# Shaping a minibinder against a DUF493 domain protein

The starting design is a 68-residue helical minibinder set against a DUF493 domain-containing protein from Gammaproteobacteria.

Target: MEDNETLMTFPCDFSIKAIGKSSDTIETTVLNIIRHHAERAKTSATQASSGGKYTSITVTFQATSQQQLDKIYQQLGQEPDIHYVL

Starting design: SPATYAVRRLLRLFEQGNAPEYLSKTYDPELIEMFIEDIKNALAGKDEKLAKKILKVVEKERKKFLAQ

This is the structural model for those sequences.
């Protein structure tokens, strides 16, 4: 079993989907975290769960390095109102 | 792909014993169902082996919670 093929070639278009507890601030929270590392990041979709408890936020940006991605995922994972990130 | 990258990160966290909070602490069925569906949709037709692997881990963590 060899390496997982190649991670990614940078720069590249990247999108992250974060699910968090619905609130007036959850989209801004997600977007601001990503924008600290990719200042031109934009929200491309938002959608509430059927019960309204959770909101899905998709943000698109240009990924420039694995270190940048690792920091983004780490900081999103540290947010108490963000439950998972894909 | 972005989804593949994210799922591989999650698998690493699970293998290190760092299960996501919603599986081990809060246990909200709606959130778990959304997570499962998101994984299926993100990896459909791309990396079925990875999808099966992460979903098996998620179910194992869920069973641990239910056995308490």

Binder helix 1 lies across target F14, L69 and Y73, with its R9 forming a salt bridge to target D70. Helix 3 covers target I19, Y54 and Y84, and its D38 pairs with target K17.

All structures and binding outcomes here are computed, not measured in a lab. Each mutant carries swaps in the binder, is built on the best design so far and is compared with it. Swaps are kept only when predicted binding improves.

## Helices 1 and 3 around the target's C-terminal end

Q: Is the I39->Y mutant predicted to outperform the starting design?

A: No, it underperforms. I39, on helix 3, just grazes target L86, and tyrosine finds no stable contact. The binder shifts, and helix 1 loses its packing on target F14 and L69. The ring may be too bulky here.

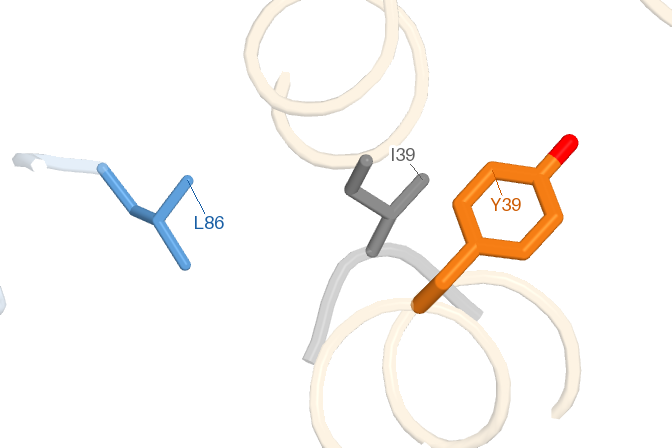
I39->Y beside target L86, with the old side chain gray, the new one orange and the target blue. These views use one predicted model apiece and draw its polar contacts as dashes; the text counts only contacts that most of the models share.

Q: How is predicted binding affected by A6->L + L10->A + E30->D?

A: Very negatively. On helix 1, L6 keeps alanine's partners, target Y73 and L86, while A10 gives up light contact with target V85 and L86. On helix 3, the shorter D30 hydrogen-bonds along target S49 to G51 but loses the salt bridge to target K53. The binder moves, and its Y5 lets go of target F14, L69 and D70. No single swap can be blamed.

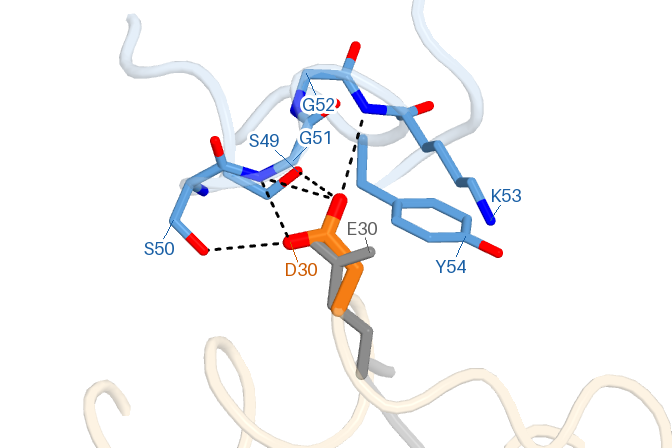
E30->D beside target S49 to Y54.

Q: Can the A6->E mutant out-bind the starting design in the model?

A: No, it falls short. Alanine packs on target Y73 and L86, whereas glutamate keeps only L86, and binder R9 loses its salt bridge to target D70. A charge probably suits this nonpolar spot poorly.

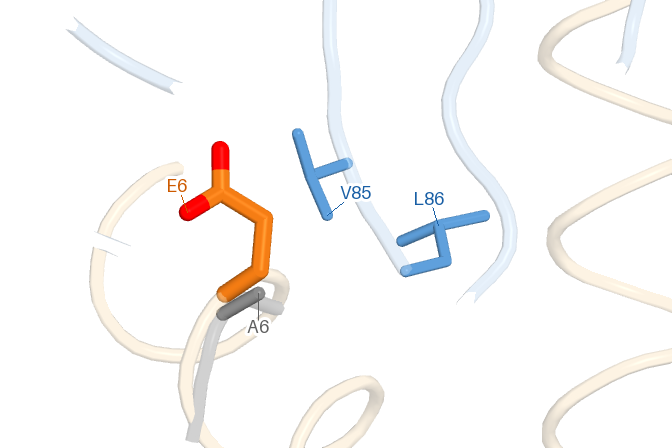
A6->E near target V85 and L86, with the old binder laid onto the new pose.

Q: Could A6->M + Y22->R + L31->W boost predicted affinity?

A: No, it likely reduces it sharply. M6 additionally reaches target F14. On helix 2, R22 trades packing on target Y84 for backbone hydrogen bonds around target G77 to I82. On helix 3, W31 keeps target Y54 and Y84 but loses H83, and binder M34 slips off Y54. The new contacts may not repay the disturbed packing, though the swaps' effects cannot be separated.

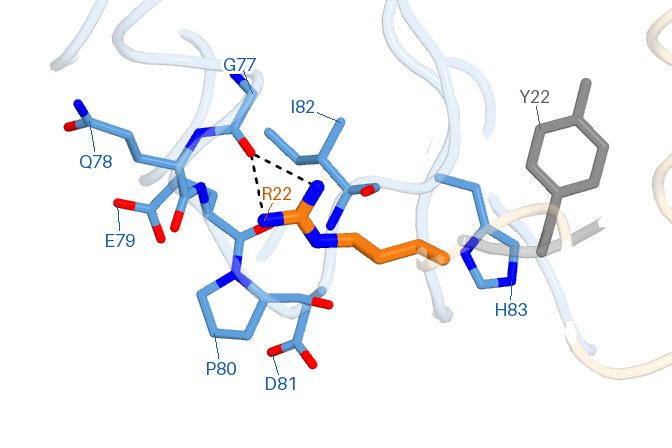
Y22->R beside target G77 to H83.

Q: Does M34->I favour or disfavour predicted binding?

A: It does neither. Methionine, on helix 3, packs on target I19, S49 and Y54 and makes a backbone hydrogen bond with target Y84. Isoleucine keeps only Y54, which suggests that a shorter nonpolar side chain can suffice.

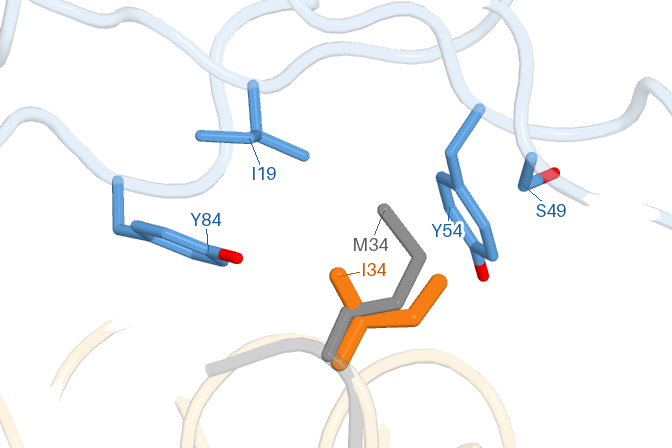
M34->I among target I19, S49, Y54 and Y84.

## Target F14, target K17 and the periphery

Q: Is the P2->M mutant expected to outperform the starting design?

A: Yes, it outperforms and becomes the best design so far. Both residues pack on target F14 at the start of helix 1, but flexible methionine may fit the ring better. Binder Y22 and K25 also gain hydrogen bonds to the target backbone.

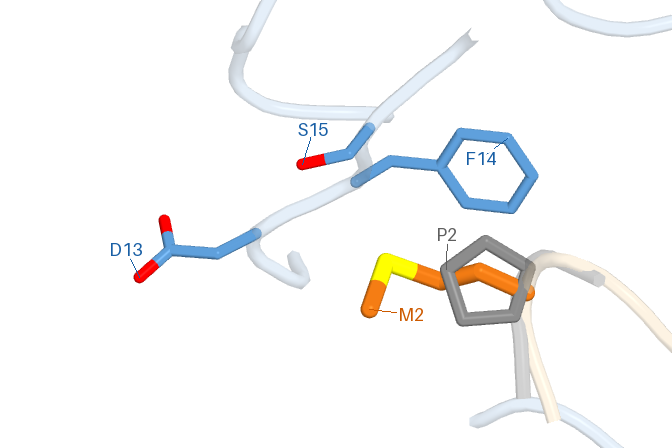
P2->M beside target D13, F14 and S15.

Q: How is modelled binding affected by D38->Y?

A: Negatively. Aspartate forms a salt bridge with target K17 and a hydrogen bond with target Y84. Tyrosine loses both and merely packs on target K17 and L86, apparently a poor substitute for pairing opposite charges.

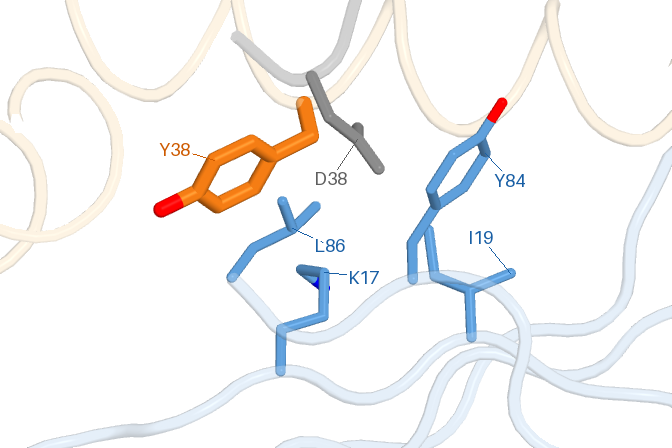
D38->Y among target K17, I19, Y84 and L86.

Q: Can the K53->I mutant out-bind the best design so far in the model?

A: No, it falls short. Binder position 53, on helix 4, has no lasting target contact as either residue. Binder Y5 loses target F14, but direct contacts do not explain why.

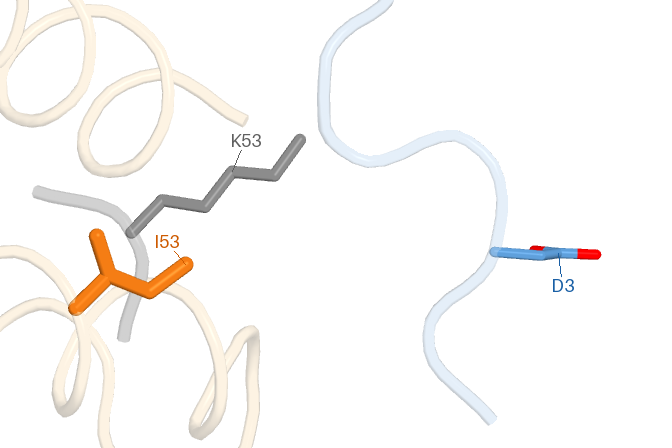
Binder K53->I, shown with target D3.

Q: Could R8->L boost predicted affinity?

A: No, it likely reduces it. Arginine, on helix 1, hydrogen-bonds to the backbone of target N4, while leucine holds onto nothing. The target's acidic N-terminal stretch plausibly prefers a long, positive hydrogen-bond donor.

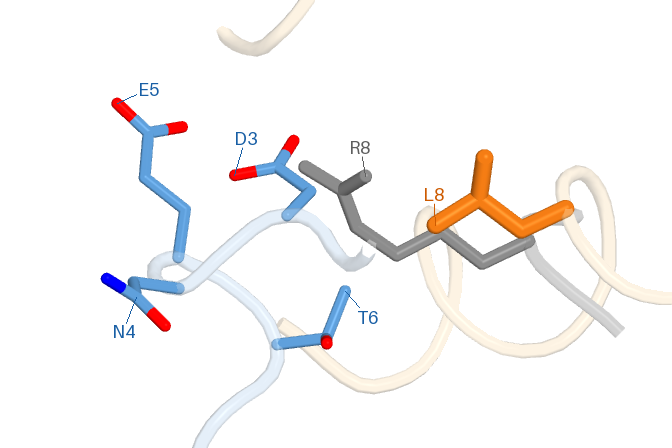
R8->L near target D3, N4, E5 and T6.

## The loop and helix 3 along target Y54 and Y84

Q: Does T26->I favour or disfavour predicted binding?

A: It favours binding, and this mutant becomes the best design so far. In the loop before helix 3, threonine packs on target H83 and Y84, and isoleucine on Y84 alone. Replacing a hydroxyl with hydrocarbon may suit that ring. The hydrogen bonds gained with P2->M disappear, so they seem dispensable.

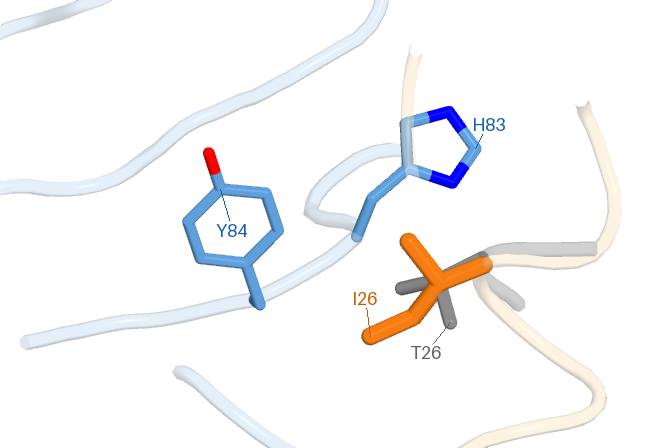
T26->I beside target H83 and Y84.

Q: Is the L31->I mutant predicted to outperform the best design so far?

A: No, it underperforms. Isoleucine keeps leucine's packing on target Y54 and H83 and adds Y84. However, binder D28 stops packing on Y54, and binder K25 loses its backbone hydrogen bond with H83. Branching nearer the backbone may unsettle these neighbours.

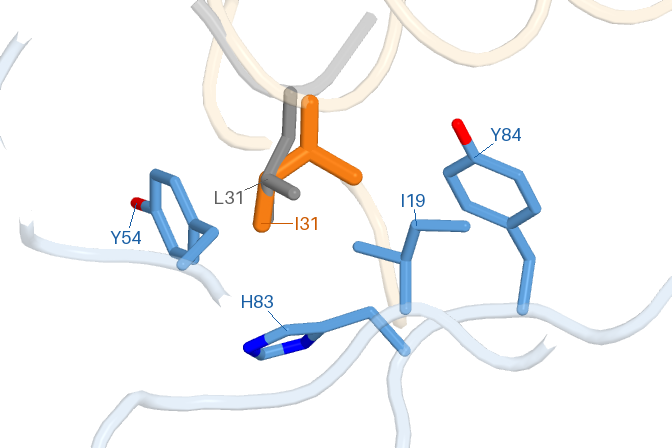
L31->I among target I19, Y54, H83 and Y84.

Q: How is predicted binding affected by Y27->D?

A: It isn't, really. Neither residue at this loop position makes lasting contact with the target, which probably explains why such a different side chain is tolerated.

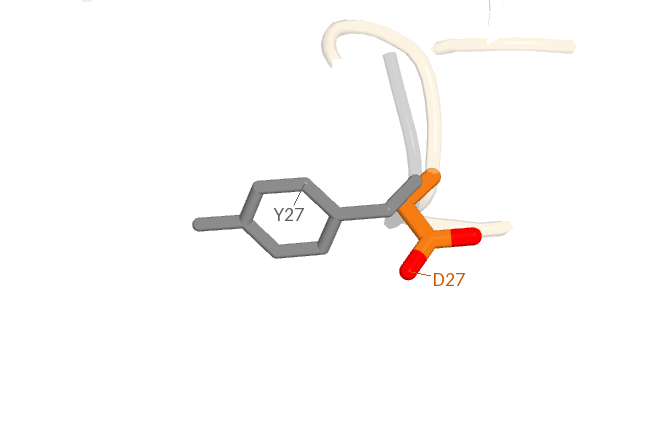
Y27->D, with no target residue close enough to draw.

Q: Can the M34->E mutant out-bind the best design so far in the model?

A: No, it falls short. Glutamate keeps the backbone hydrogen bond with target Y84 but loses the packing on target I19, S49 and Y54. Since isoleucine is tolerated here, nonpolar contact seems to matter more than that bond.

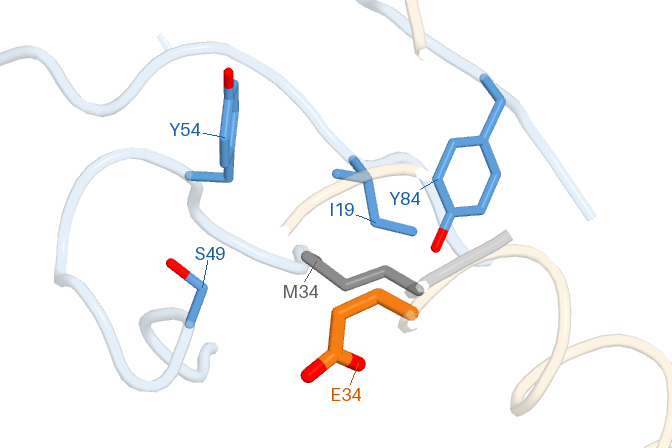
M34->E among target I19, S49, Y54 and Y84.

Q: Could D28->A + A42->K + V57->I boost predicted affinity?

A: Yes, it likely does, and all three swaps join the best design so far. In the loop, A28 gives up a salt bridge to target K53 and a hydrogen bond to target Y54, now only brushing that ring. On helix 3, K42 packs on target L86, beyond alanine's reach. Position 57, on helix 4, stays clear of the target. Binder I26 and L31 gain packing on target H83 and Y84, respectively. Better nonpolar contact may outweigh the polar losses, but no swap can take sole credit.

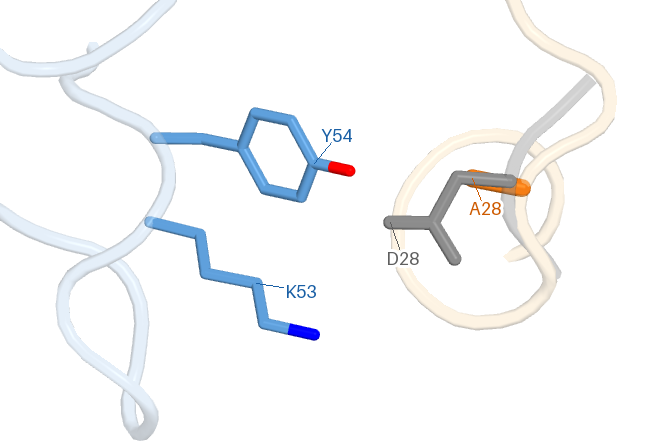
D28->A beside target K53 and Y54.

Q: Does R8->L + K25->D + I26->S favour or disfavour predicted binding?

A: It strongly disfavours binding. L8 loses the salt bridge that arginine now makes with target D3. On helix 2, D25 exchanges hydrogen bonds with target G77 and H83 for one with target Y54. Small, polar S26 abandons target H83 and Y84. R8->L is already unfavourable alone, and the other swaps may deepen the loss.

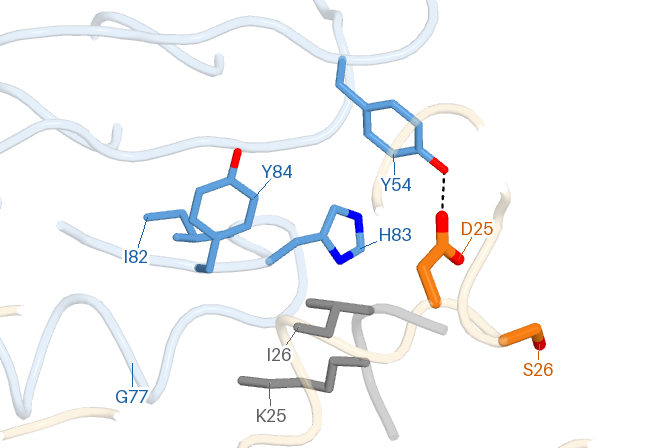
K25->D + I26->S near target Y54, G77, H83 and Y84.

Q: Is the V7->P + F35->Q + I39->E mutant expected to outperform the best design so far?

A: No, it underperforms badly, and the model cannot place it reliably on the target. Before the swaps, V7 grazes target L86, F35 packs on target Y84, and I39 packs on L86. Proline may disrupt helix 1, while glutamine and glutamate remove nonpolar surface from helix 3. Any of these could contribute.

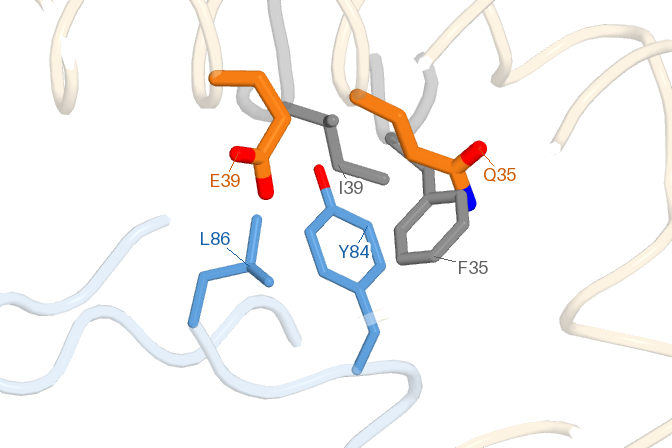
F35->Q + I39->E near target Y84 and L86, with the mutant laid onto the earlier design's pose.

## What this target wants

The best design overall carries P2->M + T26->I + D28->A + A42->K + V57->I. Its modelled interface is confident, and it is predicted to bind far better than the starting design.

Final design: SMATYAVRRLLRLFEQGNAPEYLSKIYAPELIEMFIEDIKNKLAGKDEKLAKKILKIVEKERKKFLAQ

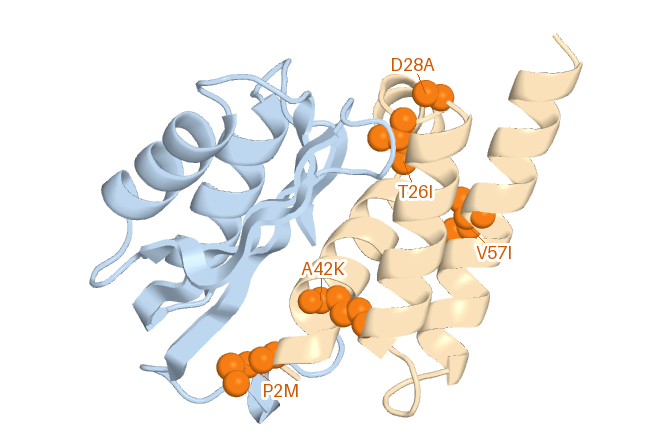
The final complex, with the target pale blue, the binder pale orange and the changed side chains as orange spheres.

The predictions favour nonpolar cover for two target patches. Binder M2, Y5 and A6 cover the one around target F14, L69 and Y73. Binder Y22, I26, L31, M34, F35 and I39 cover the one spanning target Y54, H83, Y84 and L86. Shape appears to matter: position 31 prefers leucine to isoleucine, whereas 34 accepts methionine or isoleucine.

The favoured design also pairs opposite charges, with binder R8 against target D3, R9 against D70, and D38 against K17. Of these, the swaps test positions 8 and 38, and support both. Position 27 looks tolerant.

The predictions argue against glutamate at binder positions 6 or 34, tyrosine at 38 or 39, leucine at 8, and isoleucine at 53, even though that last position sits off the interface.